User: What surface does this minibinder cover on its target, a glutaredoxin-like protein from Pichia?

The target, possibly a single domain, is: MFRQVLRHSTQFSNRASLNRTCTRDITTKLRFFTKPDCMLCYEANVVLENALDDVKPEMRKTIKDVEYVDISKPENRGWFDCYRYDIPVLHVERDEYKKVVFMHKFDHEELVEELGQEL

The starting binder is: QNMLEIMKKIIDIVKEMIEIAQDGGDKEKYKKLLKELQKIFSENGMSNDEASNEVNAAISELDKEGFNAYKAYEAAKKILKFLDEEYEKLKQ

Computed backbone of the complex, before any changes:
């Protein structure tokens, strides 16, 4: 009870305080920045997929499907300018939390720890 | 010779090396670029620079253990960091 009361903090909408059966959990969004022919990006995606498989089921269901952002597309020029020499890059985004960024080489254990983090 | 222009050329070469590594590595082209950097450092009195030391280490690693795209990527990023720091110092 005490910890669950803290999770109904004023940071959530008024609906959280009105709904005893909360159907809204914190959702984790993943954006993976890549481009065609990036072999290191392909290899990093395999590490990410394996890490997702190792996340506890209760936390895994809070994680949305990966959004792949092709930085080589004209509409993504801003991302190209930011990440051209840094891909593979992964953003881990949760409302109310600071974005977490993985880049260059992904580590399995670090990803599992981050993705399975109870907030 | 203009040191800022030399540094820009070197930085552009290292950026190309980063992209080669990201793509999984054309080993022969990557090694060729390392050798070109080594020559430029030698010709311009830069053989004792941190970036030159890292280029020499990368060549030695490649000769002893072969090409690994992640190691090549990490080495090129490290070389670029040293070069960016030196370039900014020269600009003031």
């Amino acid at each position: 009870m005490f910890r669950q009361v803290l999770r109904h903090s004023t940071q959530f909408s008024n609906r959280a305080s009105l709904n005893r059966t909360c159907t809204r959990d914190i959702t984790t969004k993943l954006r993976f920045f890549t481009k065609p022919d990036c072999m290191l990006c392909y290899e990093a995606n395999v590490v990410l997929e394996n890490a997702l498989d190792d996340v506890k089921p209760e936390m895994r269901k809070t994680i949305k499907d990966v959004e792949y952002v092709d930085i080589s597309k004209p509409e993504n020029r801003g991302w190209f300018d930011c990440y051209r020499y840094d891909i593979p890059v992964l953003h881990v985004e949760r409302d109310e939390y600071k974005k977490v960024v993985f880049m260059h080489k992904f580590d399995h254990e670090e990803l599992v720890e981050e993705l399975g983090q109870e907030l | 010779q203009n040191m800022l222009e030399i540094m820009k050329k070197i930085i552009d070469i290292v950026k190309e090396m980063i992209e080669i590594a990201q793509d999984g590595g054309d080993k022969e082209k990557y090694k060729k670029l390392l050798k070109e950097l080594q020559k430029i450092f030698s010709e311009n009195g830069m053989s004792n620079d941190e970036a030159s030391n890292e280029v020499n280490a990368a060549i030695s690693e490649l000769d002893k253990e072969g090409f690994n795209a992640y190691k090549a990527y990490e080495a090129a990023k490290k070389i670029l960091k040293f070069l960016d720091e030196e370039y900014e110092k020269l600009k003031q």

Reply: It covers the start of a target helix, including M39 and L40, and nearby loops carrying K35, R84 through I87, H104 and K105. The binder meets them with its first helix (K15, I18, E19, Q22, D23) and its fourth (Y70, Y73, K77). Every structure and outcome here is computed, not measured. Each candidate is compared with the working design, the best binder so far.

User: What happens with Q to S at position 22 and Y to F at position 70?

Reply: Binder Q22 hydrogen-bonds through its backbone to target M39 and L40, and through its side chain to the backbone of R84 and I87. Binder Y70 rests against L40 and K105. The pair is predicted to diminish binding sharply, with no reliable placement emerging. Serine may be too short, but neither replacement can be blamed separately.

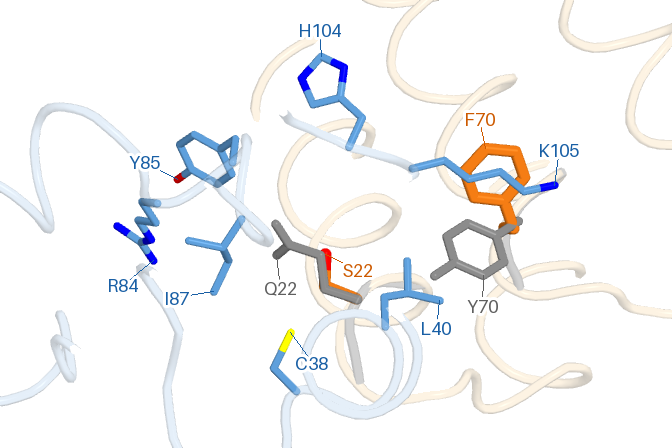
Replacements Q to S at 22 and Y to F at 70, overlaid on the earlier pose near target L40, R84 and K105, with old side chains gray, new ones orange and target residues blue. In every panel, a dashed line is a polar contact in that particular model; some don't hold up in repeat predictions, and the text doesn't count them.

User: And I to V at position 18 with Q to L at position 22?

Reply: Binder I18 lies against target Y85, and Q22 reaches the same loop's backbone. This candidate is expected to hurt badly. Valine still touches Y85, while leucine keeps the backbone bonds and meets target C38, L40 and I87. These nonpolar contacts may be a poor substitute for glutamine's side-chain bonds.

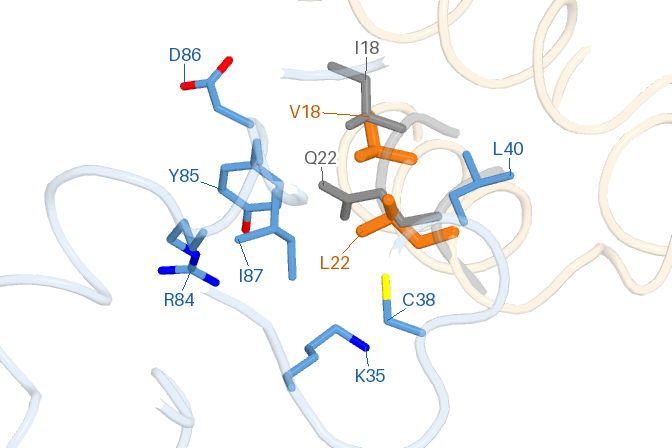
Replacements I to V at 18 and Q to L at 22, near target L40, Y85 and I87.

User: What about E to R at position 19?

Reply: Binder E19 forms a salt bridge with target R84 and leans on Y85. The replacement is predicted to diminish binding. Arginine finds no lasting contact, probably because a positive charge cannot pair with R84.

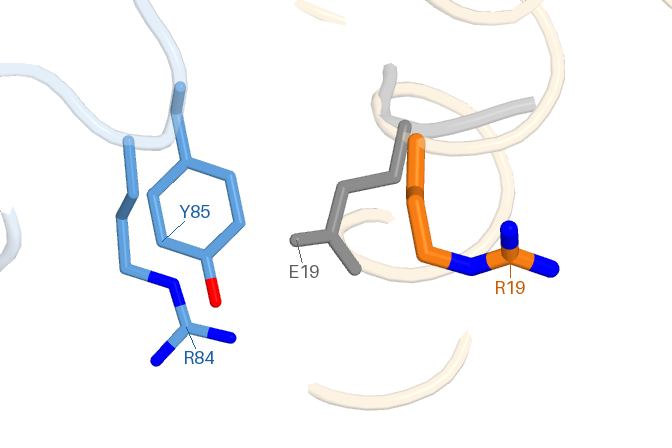
Replacement E to R at 19, beside target R84 and Y85.

User: Suppose we take Q to Y at position 22 and D to W at position 23?

Reply: Binder Q22 links the target's helix and loop, and D23 pairs with target K35. Expect this to hurt greatly: the complex cannot be modelled with confidence. The aromatic rings may crowd the site, and neither offers K35 a negative charge.

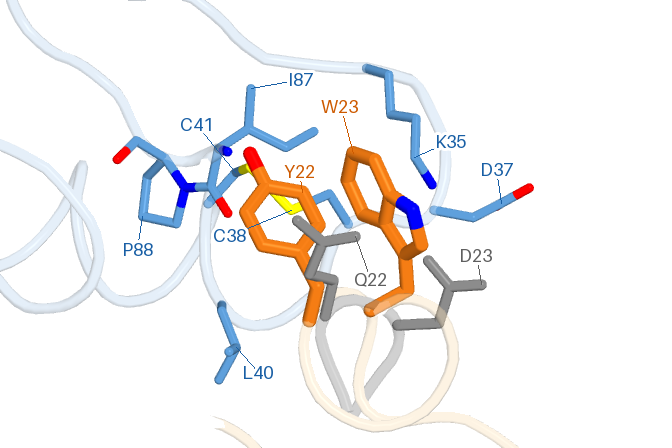
Replacements Q to Y at 22 and D to W at 23, overlaid on the earlier pose near target K35, C38 and I87.

User: How does Q to D at position 22 fare alone?

Reply: The binder's glutamine bonds to the backbone of target R84 and I87. A steep drop in binding is predicted, and the docking becomes uncertain. Aspartate is shorter and cannot donate hydrogen bonds to backbone carbonyls, which suggests that polarity alone is insufficient.

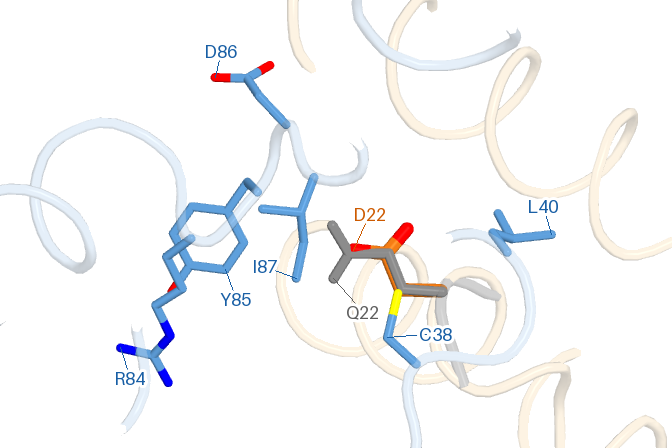
Replacement Q to D at 22, overlaid on the earlier pose near target R84 and I87.

User: What does K to D at position 15 do?

Reply: Binder K15 lies along target Y85. The change is expected to hurt severely. Aspartate still touches Y85 and adds a hydrogen bond to it, and other contacts appear, but binder E19 loses its contact with that ring. The contacts do not readily explain so large a loss.

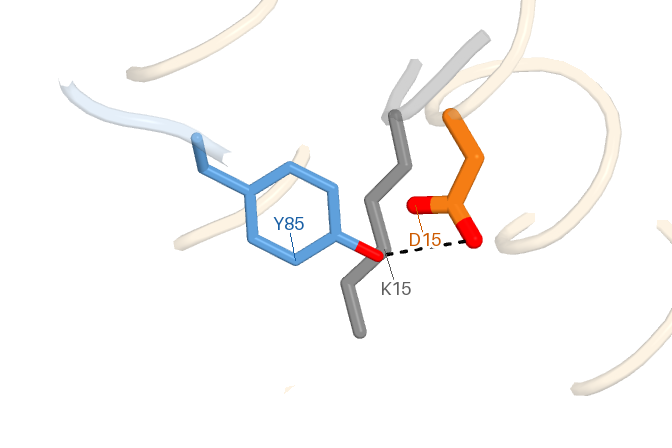
Replacement K to D at 15, beside target Y85.

User: And K to R at position 15 with E to D at position 19?

Reply: Both binder residues touch target Y85, and E19 also pairs with R84. Although the charges are conserved, this is predicted to diminish binding. Arginine stays on Y85; aspartate keeps the salt bridge but leaves the ring. Glutamate's extra length may let it serve both partners.

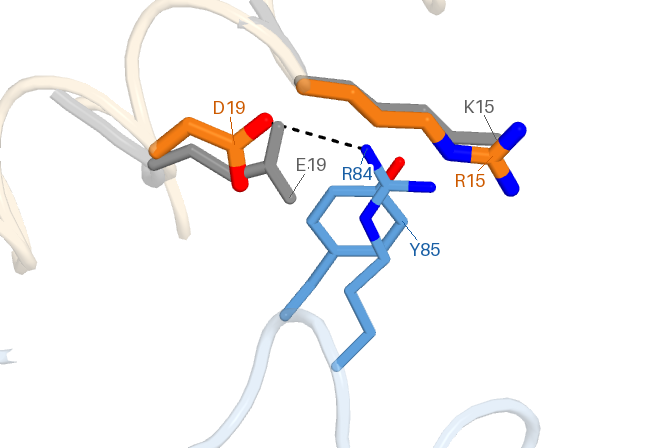
Replacements K to R at 15 and E to D at 19, near target R84 and Y85.

User: What if K to A at position 15 accompanies E to D at position 19?

Reply: Again the binder's original residues flank target Y85, with E19 bridging to R84. This candidate is expected to hurt far more. Alanine still touches Y85, and aspartate pairs with both K35 and R84 but misses the ring. Since only position 15 differs from the previous candidate, a long positive side chain seems preferable there.

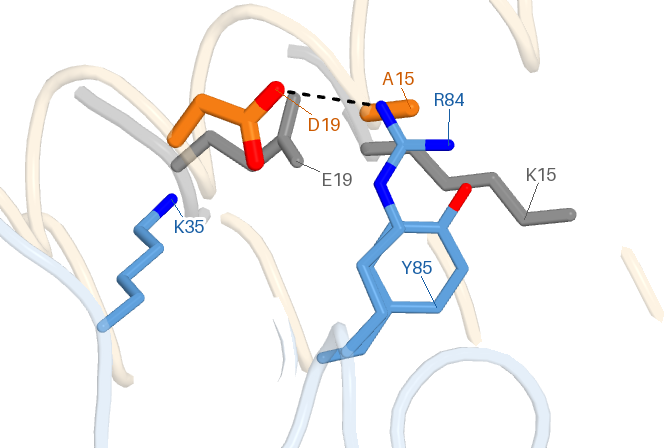
Replacements K to A at 15 and E to D at 19, near target K35, R84 and Y85.

User: How about I to P at position 18 and E to G at position 19?

Reply: Both binder residues contact target Y85, and E19 holds R84. The pair is predicted to diminish binding drastically, leaving no dependable arrangement. Proline and glycine both tend to destabilize helices, so the first helix itself may suffer.

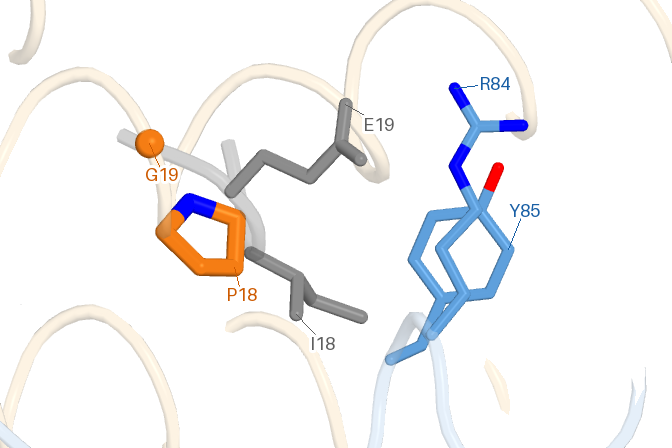
Replacements I to P at 18 and E to G at 19, overlaid on the earlier pose near target R84 and Y85.

User: What follows from A to E at position 21 and K to Y at position 77?

Reply: Binder A21 just grazes target L40, while K77 bonds to the Y85 backbone and pairs with D86. These replacements are expected to hurt considerably. The binder shifts: glutamate engages target M39 and L40, and tyrosine meets H104 instead of D86. Binder Q22 loses its bonds to M39, L40 and I87, so the new contacts may come at the expense of better ones.

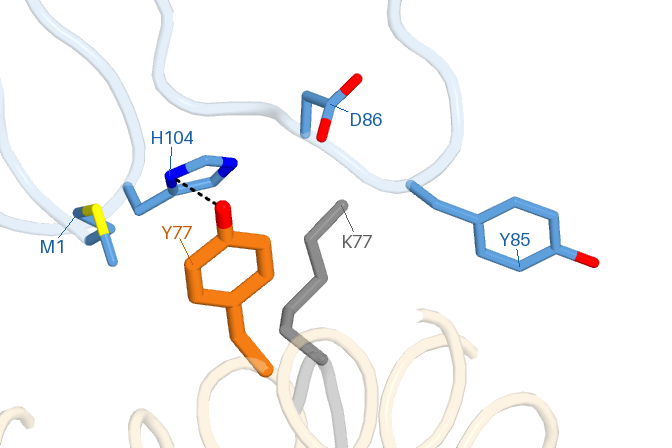
Replacement K to Y at 77, near target Y85, D86 and H104.

User: And I to T at position 18 with Q to I at position 22?

Reply: Binder I18 touches target Y85, and Q22 bonds to the neighboring backbone. The prediction is that this diminishes binding. Threonine retains the Y85 contact; isoleucine keeps the backbone bonds and nestles against target C38, Y85 and I87. Losing glutamine's amide is again a plausible cost, though the threonine may contribute.

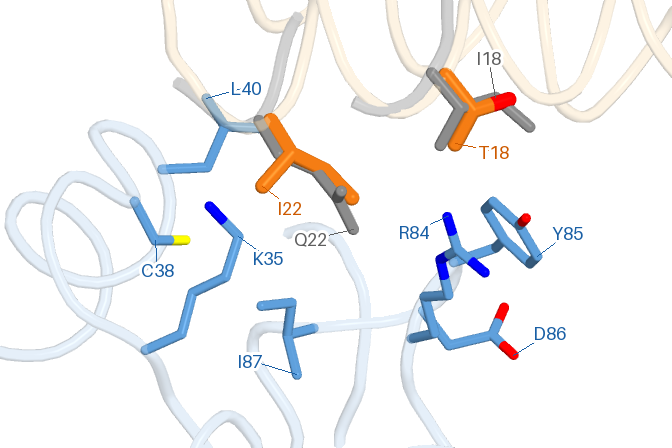
Replacements I to T at 18 and Q to I at 22, near target C38, Y85 and I87.

User: What about I to L at position 18 by itself?

Reply: The binder's isoleucine sits against target Y85. Even this similar residue is expected to hurt. Leucine touches the ring too, but binder K77 loses its bond to the Y85 backbone. Different branching may subtly change how the loop is seated.

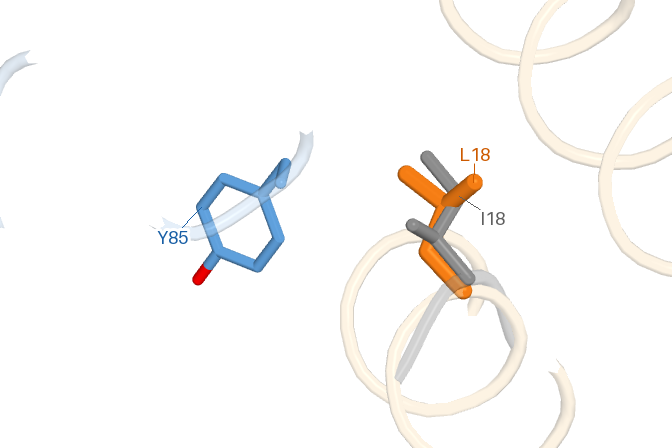
Replacement I to L at 18, beside target Y85.

User: What comes of G to H at position 25 and A to S at position 76?

Reply: Neither binder residue, G25 in a loop or A76 in the fourth helix, has a persistent target contact. Together the replacements are predicted to boost binding, and both enter the working design. Histidine brushes target D37, serine makes no lasting contact, and binder D23 gains a backbone hydrogen bond with M39. The end of the first helix may settle better, but neither replacement can take the credit alone.

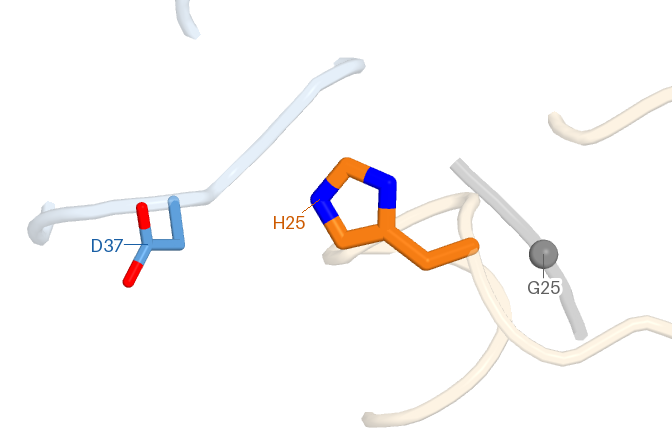
Replacement G to H at 25, beside target D37.

User: From there, what does Q to R at position 22 do?

Reply: Binder Q22 has its hydrogen bonds and now also touches target Y85. Arginine is expected to hurt. It keeps the bonds to M39, L40 and R84 and contacts C38, L40 and I87, but loses the I87 hydrogen bond and brings positive charge near target K35. That loss and the repulsion could both count against it.

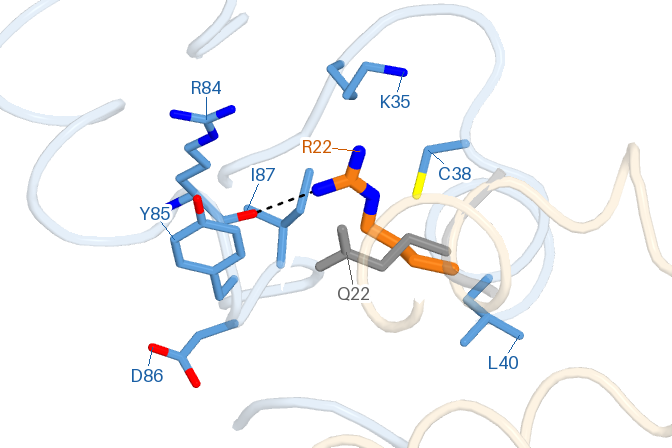
Replacement Q to R at 22, near target K35, R84 and I87.

User: And E to K at position 19 with Q to M at position 22?

Reply: Binder E19 pairs with target R84, and Q22 bonds to that residue's backbone. This is predicted to diminish binding greatly, with no trustworthy complex. Lysine reverses the charge and methionine lacks the amide, so the hold on R84 probably fails at both positions.

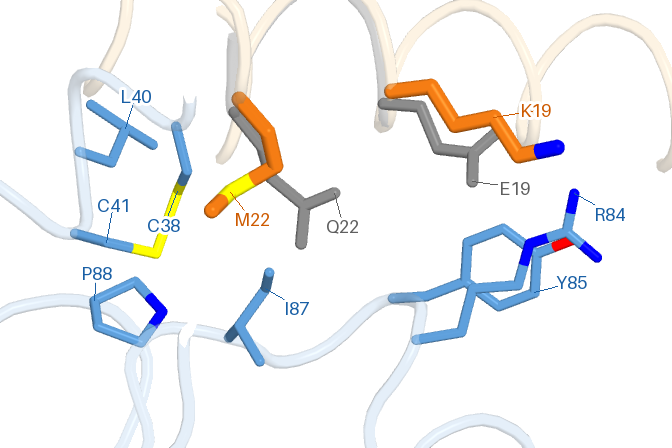
Replacements E to K at 19 and Q to M at 22, overlaid on the earlier pose near target R84, Y85 and I87.

User: How do I to E at position 18 and Q to K at position 22 fare?

Reply: Binder I18 and Q22 both touch target Y85, with Q22 bonding to the backbone nearby. The pair is expected to hurt badly, and the binder's position is unresolved. Burying charges against this loop is a likely cost.

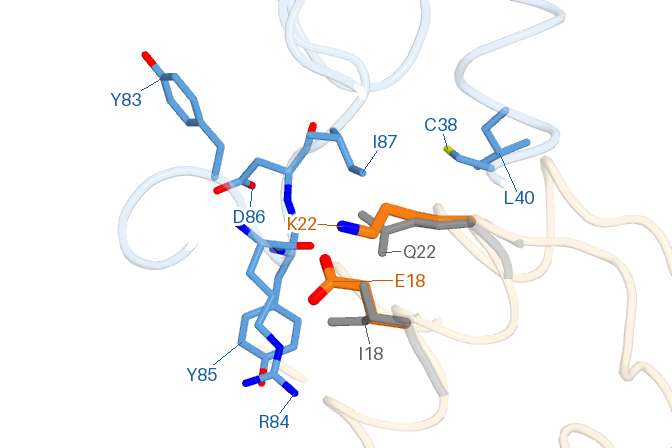
Replacements I to E at 18 and Q to K at 22, overlaid on the earlier pose near target R84, Y85 and I87.

User: What about A to R at position 21?

Reply: The binder's alanine makes only glancing contact with target L40. Arginine is predicted to diminish binding sharply, and no convincing placement appears. Given the shift in the candidate carrying glutamate here, there may be little room for a long, charged side chain.

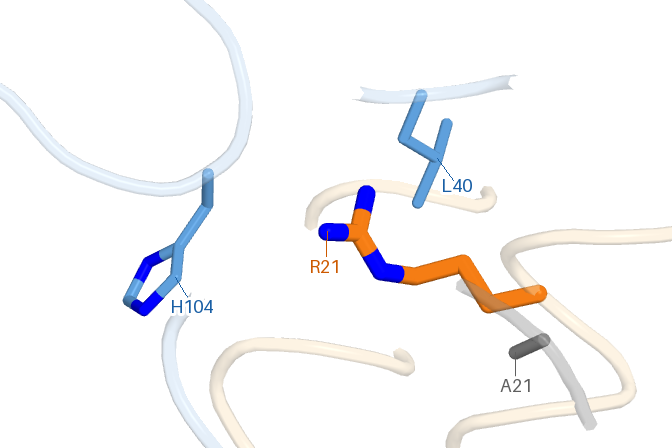
Replacement A to R at 21, overlaid on the earlier pose near target L40 and H104.

User: And Y to F at position 73?

Reply: Binder Y73 rests against target L40 and H104, its hydroxyl bonding to the Y85 backbone. This is expected to help, and it joins the working design. Phenylalanine keeps the ring contacts without that bond. Perhaps the hydroxyl's bond does not repay the cost of shedding its water.

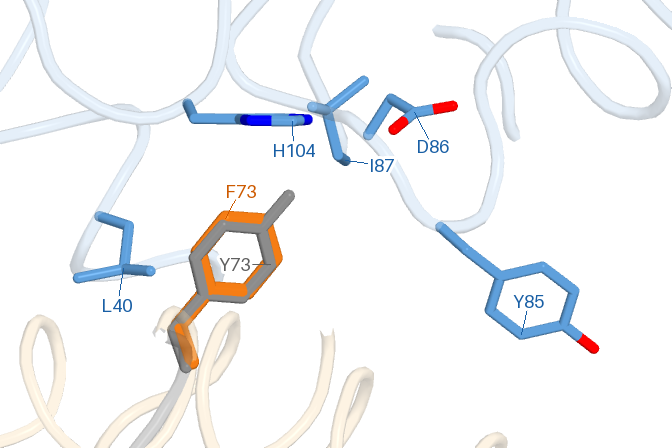
Replacement Y to F at 73, near target L40, Y85 and H104.

User: Which design comes out best overall?

Reply: The one carrying G to H at position 25, A to S at position 76 and Y to F at position 73. It is predicted to bind far better than the start, with a confidently modelled interface.

Its sequence is: QNMLEIMKKIIDIVKEMIEIAQDGHDKEKYKKLLKELQKIFSENGMSNDEASNEVNAAISELDKEGFNAYKAFEASKKILKFLDEEYEKLKQ

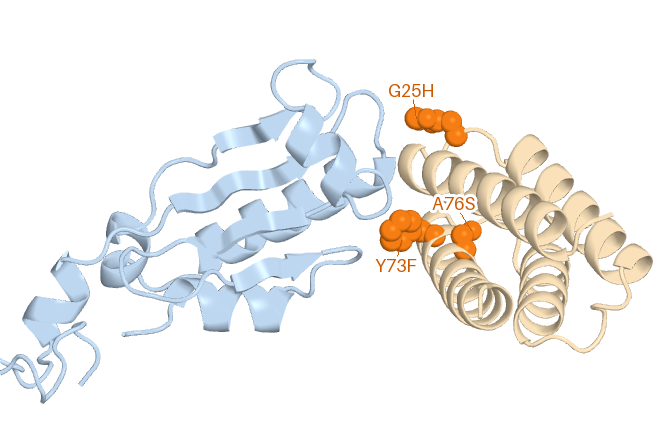
The whole final complex, target pale blue and binder pale orange, with side chains that differ from the start as orange spheres.

User: So what does this target want from a binder?

Reply: The predictions favor glutamine at binder position 22, bonding to the target's R84 and I87 backbone while the main chain at 22 and 23 meets the start of the target helix. Around target Y85 they favor lysine at 15, isoleucine at 18 and glutamate at 19, which also pairs with R84.

On the binder's fourth helix, the favored design has phenylalanine at 73 against target L40 and H104, and retains Y70 against L40, E43 and K105, and K77 paired with D86. Those two are never replaced alone, so their requirements are less certain. Histidine at 25 and serine at 76 are supported only as a pair.

The predictions argue against positive charge at 19 or 22, shorter side chains at 15, bulky charged residues at 21 and helix breakers at 18 and 19. They also caution against trading the amide at 22 for nonpolar contacts: touching more of the target does not by itself mean better predicted binding.